# Changes to a nanobody directed at a MafI family immunity protein

Target, a MafI family immunity protein from Weeksellaceae (possibly a single domain of it): MNNLSIQIALDFVECTKEQKEKFLTHLEDLNWKPLNPNKLWIAEFIDVENKEDKLINIEKELIFAKEISNLYELDYAIIADDEIYFNQLT

Starting binder, a 118-residue nanobody (VHH): EVQLVESGGGLVQPGRSLTLSCAASGFTVSDDPMGWYRQAPGKQRELVAAIFGRNTYYADSVKGRFTISRDNAKNSIYLQMNSLRPEDTALYYCARNSINLGRRNVVWGQGTQVTVSS

The two are predicted to dock like this:
């Protein structure tokens, strides 16, 4: 049984306060917790069977959050154990 | 190949209802964020409703009147539109948002026209 502590680092590019708040509210609804509200969030996942599938699903959740918040662009990094995955949503 | 086919649009009077359908092929609708968008002439395309997992979203202009749903057996999503207004007149699109090889990939349907007029 593998538990994962995953962090996401966020860089909001040229967005309104409302757009940012909608995005972050969705992360809270998904049970992510802020370590630094505008920059760094953490979540714990229990009994993860496949790390790569979990990371892909997290990226899909970020896509959903970006779309519902009407963000134009979001840069992010996903930090899982010793690995860091960078990506950009446009 | 991934394809989305919308249907169910038409001409209706204000206050009436329509149900839009989006049939998907080439992927499983429950695996990706899905949404309904609309574009009126001369306007930018806007998100109307979205679904991923157990989460749904509605634009403020349609909240309480529209409902997005997913039927996994038919590999389809739907938009139930109640209490239609003239300002809901638009070309409605179904879209899939996904990641492929680390890249975001959006697939659009051809759209189905909804016209609300007396």
């Amino acid at each position: 049984m593998n538990n994962l502590s995953i962090q996401i680092a966020l860089d909001f590019v040229e967005c309104t306060k409302e757009q940012k708040e909608k995005f972050l509210t969705h992360l809270e609804d998904l049970n992510w917790k802020p370590l630094n509200p505008n920059k760094l969030w953490i979540a714990e996942f229990i009994d993860v069977e496949n790390k790569e599938d979990k990371l892909i699903n997290i990226e899909k959740e970020l896509i959903f959050a970006k779309e519902i918040s009407n963000l134009y662009e979001l840069d992010y990094a996903i930090i899982a154990d010793d690995e860091i995955y960078f990506n950009q949503l446009t | 190949e991934v394809q989305l086919v919308e249907s169910g649009g038409g001409l209706v009077q204000p206050g009436r209802s329509l149900t839009l359908s989006c049939a998907a092929s080439g992927f499983t609708v429950s695996d990706d964020p899905m949404g309904w968008y609309r574009q009126a002439p001369g306007k930018q395309r806007e998100l109307v409703a979205a679904i991923f997992g157990r989460n749904t979203y509605y634009a403020d202009s349609v909240k309480g009147r529209f409902t997005i749903s997913r039927d996994n057996a038919k590999n389809s999503i739907y938009l139930q539109m109640n209490s239609l207004r003239p300002e809901d007149t638009a070309l409605y699109y179904c879209a899939r948002n996904s990641i492929n090889l680390g890249r975001r990939n959006v697939v659009w349907g051809q759209g189905t026209q909804v016209t609300v007029s007396s």

The site centered on a helical stretch of the target, where hydrophobic I63, F64 and I68 lay among charged E59, K60, E61 and E67. Target H26 and the C-terminal residues N87 to T90 flanked it. Residues are numbered sequentially along each chain, not by an antibody scheme.

All structures and binding outcomes were computed, not measured. Each candidate was built from, and compared with, the best design so far, called the baseline.

## I51F/Y57I/N97Y

In the binder's CDR2, I51 grazed target F64 and Y57 rested on target I68, while N97 in CDR3 lay against target I63 and E67. The I51F/Y57I/N97Y candidate showed a large loss of predicted affinity. It could not be placed reliably on the target, and no single change could be blamed.

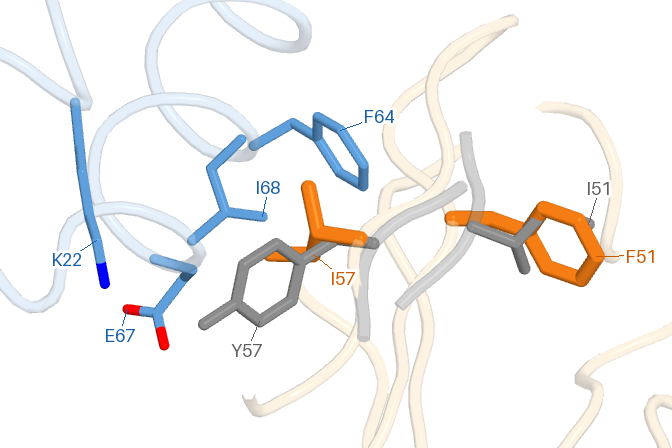
Y57I and I51F laid onto the earlier design's pose near target K22, F64, E67 and I68, with old side chains gray, new ones orange and target residues blue. These views use one predicted model apiece and draw its polar contacts as dashes; the description keeps to bonds found in a majority of the models.

## F52W

Binder F52, in CDR2, sat against target K60, E61 and F64. Predicted affinity with F52W was severely compromised. No reliable bound arrangement emerged, possibly because the larger indole did not fit where the phenyl ring had.

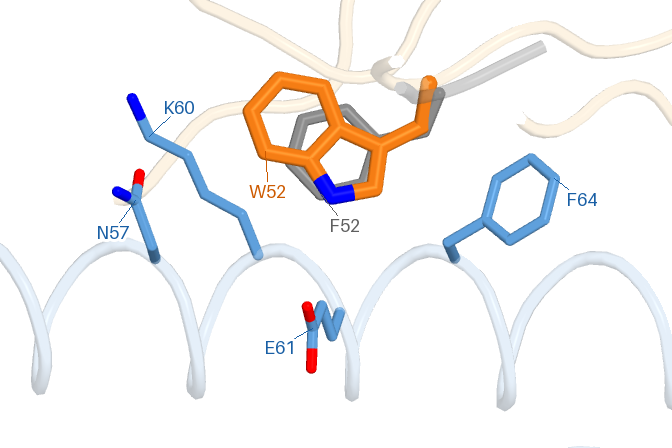
F52W beside target N57, K60, E61 and F64.

## N97H

Binder N97 touched target I63 and E67. Introducing N97H left predicted affinity about the same, and the change was not retained. Histidine kept both contacts, suggesting a comparable fit. Binder Y57 gained a hydrogen bond to target K22, with no evident net benefit.

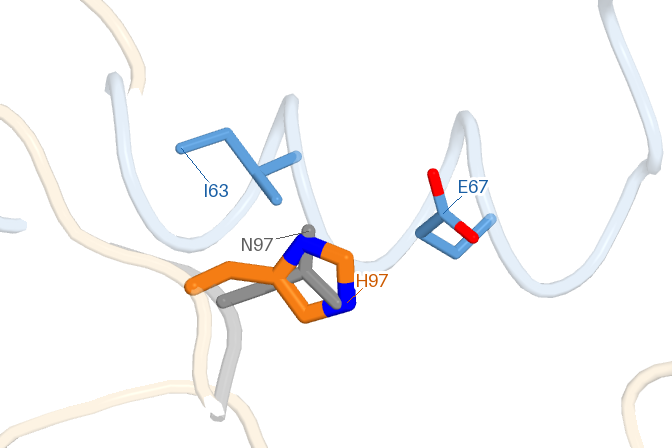
N97H beside target I63 and E67.

## N55S

Binder N55, in CDR2, leaned on target H26 and F64. With N55S, the candidate was predicted to outperform the baseline and replaced it. Serine touched only target F64, so a smaller polar group may have fitted this edge of the site more comfortably.

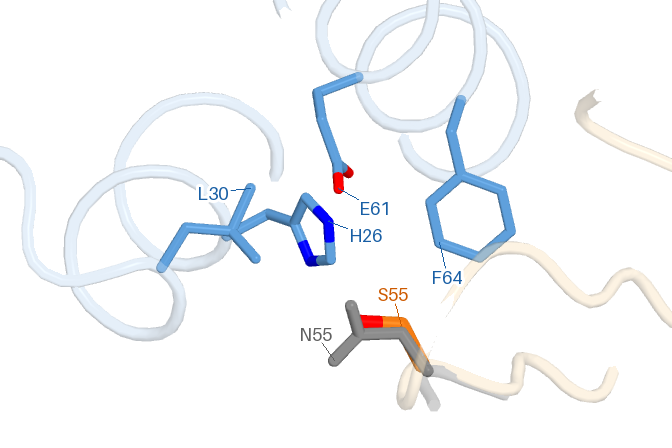
N55S with target H26, L30, E61 and F64.

## I99V

Binder I99, in CDR3, lay against target E59 and I63. The I99V candidate lost predicted affinity. Valine reached the same residues but, being one carbon smaller, probably covered them less fully.

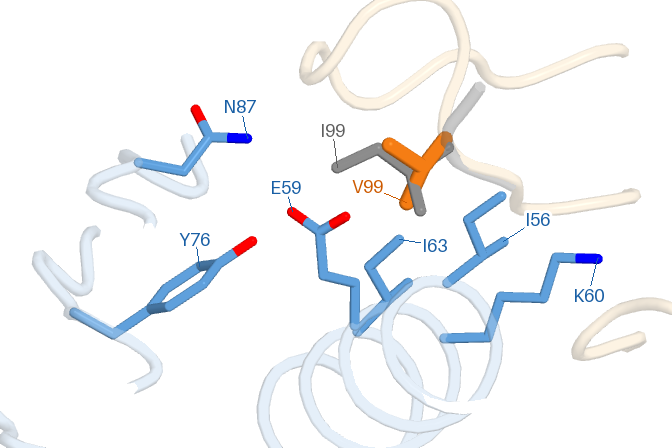
I99V among target I56, E59, K60 and I63.

## S55N/S98D/R104Y

Binder S55 touched target F64, and S98 in CDR3 brushed target K60 and I63. Binder R104, also in CDR3, formed a salt bridge with target E67, touched L89 and hydrogen-bonded to the T90 backbone, but lay near the target's positively charged K66. Predicted affinity with S55N/S98D/R104Y was heavily compromised.

N55 still met target F64, D98 had no lasting contact, and Y104 rested on target I63 and L89 without arginine's polar bonds. Binder L101 gained contacts with target I56 and E59, while binder I99 and G102 lost theirs with target I63 and N87, respectively. CDR3 had probably shifted, although reversing N55S may also have contributed.

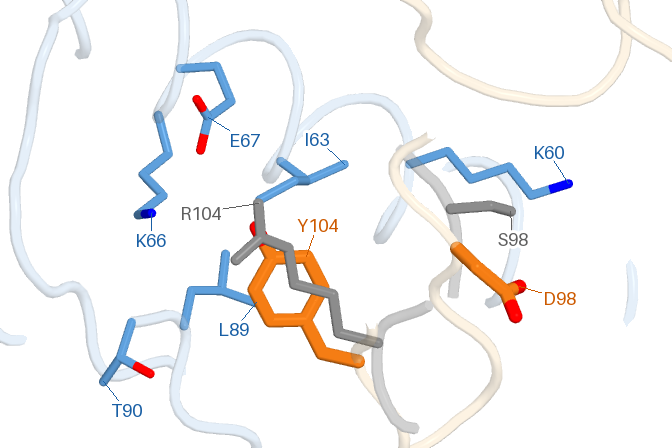
R104Y and S98D with target K60, I63, K66, E67, L89 and T90.

## N97R

In the N55S baseline, binder N97 touched only target I63. Introducing N97R sharply decreased predicted affinity. The candidate had no dependable placement, so contacts could not explain the loss.

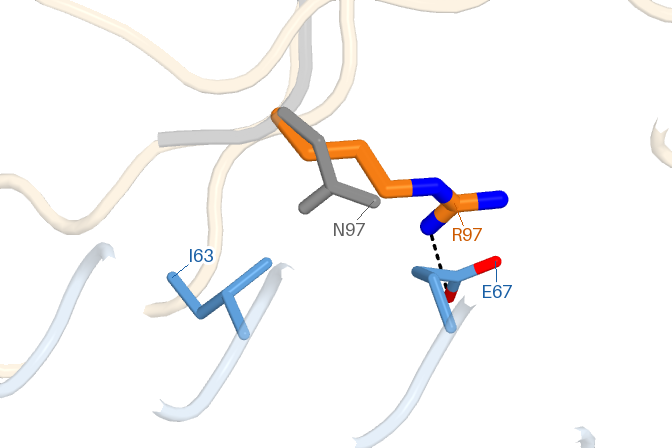
N97R beside target I63 and E67.

## I99Y

Binder I99 covered target E59 and I63. Against the I99Y candidate, the baseline was predicted to remain by far the better binder. Tyrosine kept both contacts, reached target K60 and hydrogen-bonded to target E59. These additions did not explain the loss, though accommodating the hydroxyl may have been costly.

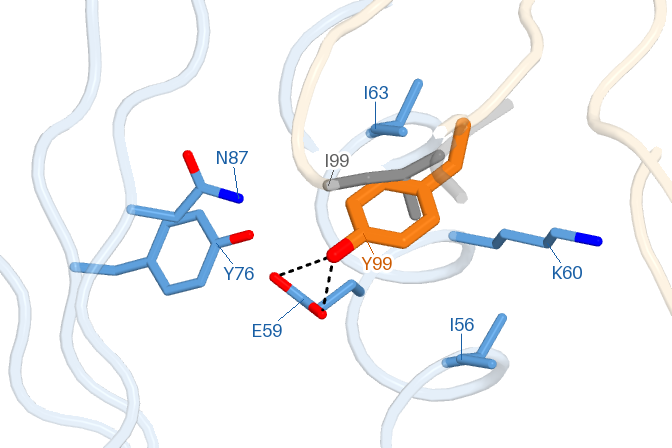
I99Y among target E59, K60, I63 and Y76.

## S55L

Binder S55 sat against target F64. The S55L candidate suffered a large loss of predicted affinity and had no convincing bound position. Since serine had also surpassed asparagine, space here was probably limited.

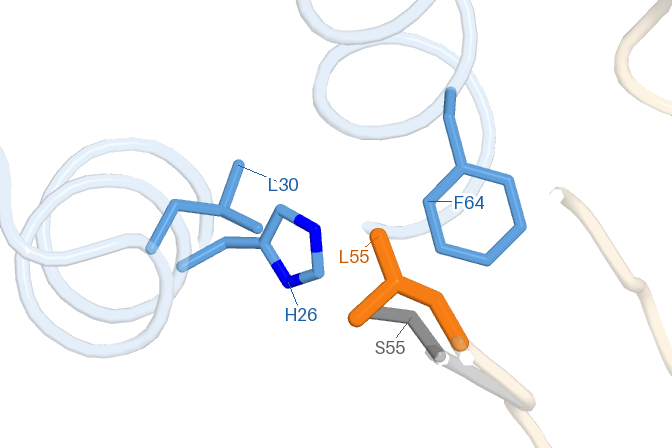
S55L near target H26, L30 and F64.

## N97W/S98D/I99S

Binder N97 touched target I63, S98 skimmed target K60 and I63, and I99 met target E59 and I63. Predicted affinity with N97W/S98D/I99S was compromised. W97 lay against target I63 and E67, D98 formed a salt bridge with target K60, and S99 hydrogen-bonded to target E59 but no longer reached I63. The new polar bonds may not have repaid the lost hydrophobic cover, though the changes were not separated.

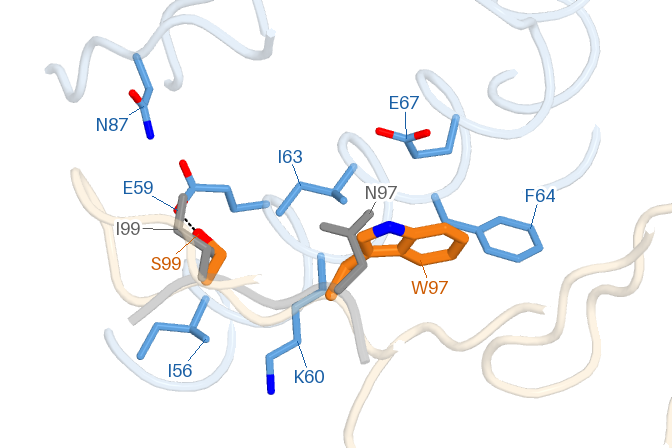
I99S and N97W with target E59, K60, I63, F64 and E67.

## F52H/Y57L/I99P

Binder F52 contacted target K60, E61 and F64, Y57 contacted target I68, and I99 contacted target E59 and I63. Introducing F52H/Y57L/I99P greatly decreased predicted affinity. No trustworthy complex resulted. A more polar ring at 52, a missing ring at 57 or a proline constraining CDR3 could each have contributed.

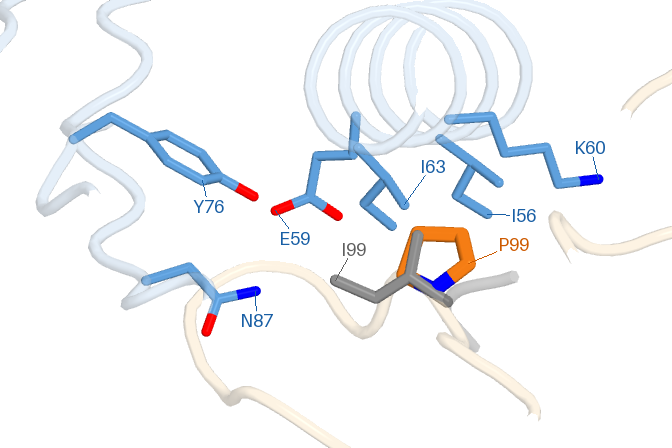
I99P among target I56, E59, K60 and I63.

## R104Q

Binder R104 engaged target E67, L89 and the T90 backbone while lying close to target K66. With R104Q, the candidate was predicted to bind better and became the baseline, retaining N55S. Glutamine gave up the salt bridge but kept the hydrogen bond to target T90 and touched target I63 and L89. Relief of repulsion from target K66 plausibly outweighed the lost charge pair.

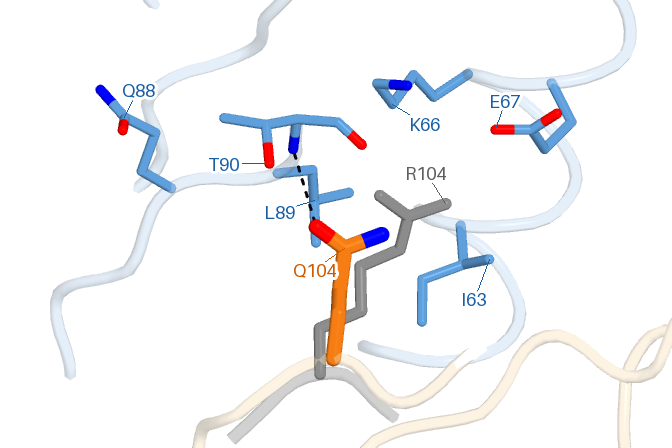
R104Q with target I63, K66, E67, L89 and T90.

## S98V

Binder S98 made only glancing contact with target K60 and I63. The S98V candidate showed a steep loss of predicted affinity. Valine had no persistent target contact, so the interface offered little explanation. Its branched side chain may have disturbed the shape of CDR3.

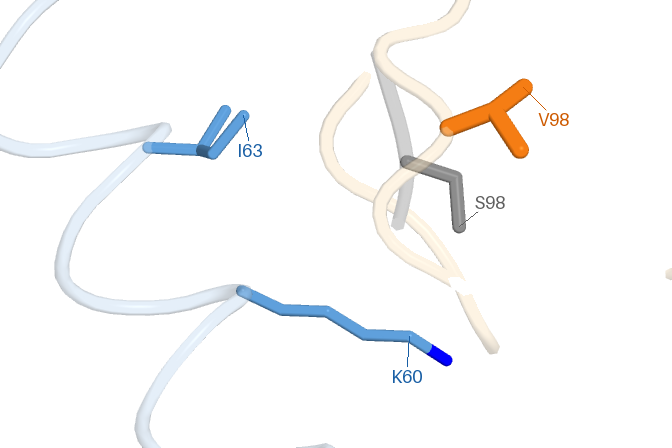
S98V near target K60 and I63.

## A50M/N97R/I99F

Binder A50, in CDR2, touched target F64, while N97 touched target I63 and I99 touched target E59 and I63. Predicted affinity with A50M/N97R/I99F was improved, and all three changes joined the baseline.

M50 spanned target F64 and E67, R97 lay along target I63 and formed a salt bridge with E67, and F99 covered target E59 and I63. N97R alone had been very unfavorable, so context evidently mattered. The intervening R104Q change may have freed target E67 for another arginine, or the accompanying changes may have compensated. No individual change could be credited.

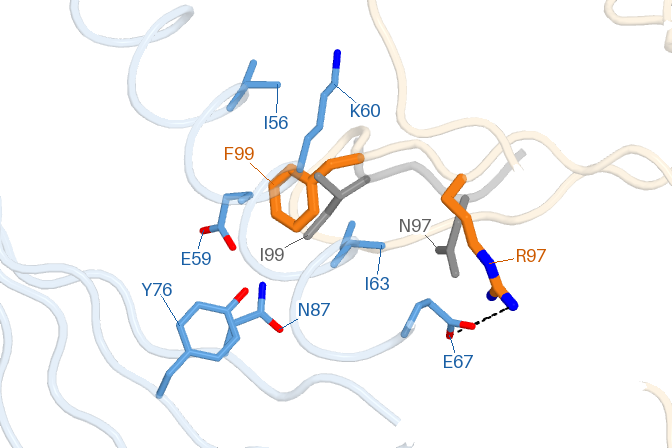
I99F and N97R with target E59, K60, I63, E67 and Y76.

## M50D/I51V/F99Q

Binder M50 rested on target F64 and E67, I51 grazed target F64, and F99 covered target E59 and I63. Introducing M50D/I51V/F99Q strongly decreased predicted affinity.

D50 kept only target F64, which V51 still grazed, and Q99 touched target I63 and hydrogen-bonded to target Y76. Binder P33 gained contact with target I63 as binder Q104 lost it, and binder G102 lost its bond to target N87. An acid near target E67 and reduced hydrophobic cover were both plausible causes.

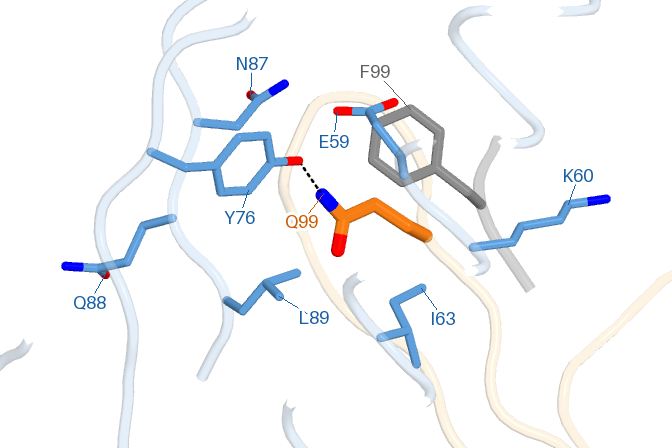
F99Q among target E59, I63, Y76 and N87.

## F99R

Binder F99 lay over target E59 and I63. Compared with the F99R candidate, the baseline was expected to bind far better. Arginine formed a salt bridge with target E59 but left I63, which binder P33 now touched, and binder Q104 lost contact with target L89. The charge pair was apparently a poor substitute for the nonpolar ring.

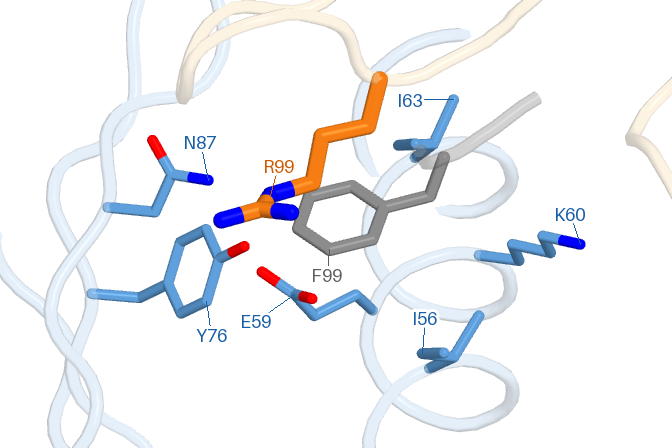
F99R among target I56, E59, K60 and I63.

## A50M/N55S/N97R/I99F/R104Q

The best design overall carried these five changes and was predicted to bind far better than the starting nanobody, with a confidently modelled interface.

Final sequence: EVQLVESGGGLVQPGRSLTLSCAASGFTVSDDPMGWYRQAPGKQRELVAMIFGRSTYYADSVKGRFTISRDNAKNSIYLQMNSLRPEDTALYYCARRSFNLGRQNVVWGQGTQVTVSS

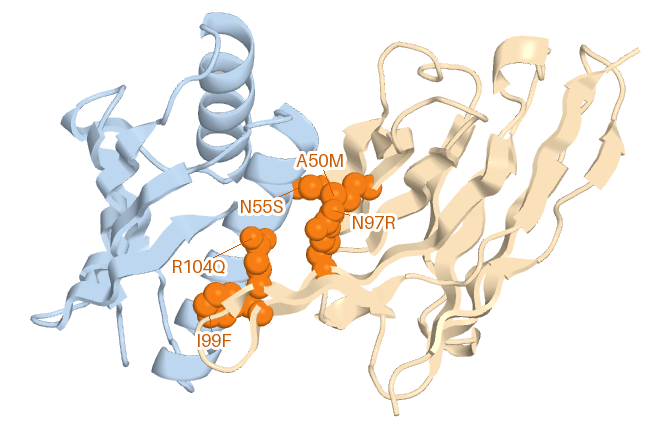
The whole final complex, with the target pale blue, the binder pale orange and side chains that differ from the start as orange spheres.

## What the predictions favor for this target

The predictions favored nonpolar cover over target I63, F64 and I68, supplied by binder L47, M50, F52, Y57 and F99. Polar contacts surrounded this patch: binder D31 and D32 with target K60, binder Y37 and R97 with target E67, binder Y57 with target K22, and binder G102 and Q104 with target N87 and T90, respectively. Several of these positions were never varied, so their importance was inferred from the structure alone.

On the binder, the preferred side chains were phenylalanine at 52, a small serine at 55 and 98, and neutral, hydrogen-bonding glutamine at 104. Position 99 favored a substantial, wholly nonpolar group, either isoleucine or phenylalanine. Methionine at 50 and arginine at 97 were supported only together, alongside F99 and Q104.

The predictions disfavored extra bulk at 52 or 55, valine at 98, and arginine at 97 added alone while R104 remained. Smaller, polar or charged residues at 99 also fared poorly, even when they gained a hydrogen bond or salt bridge.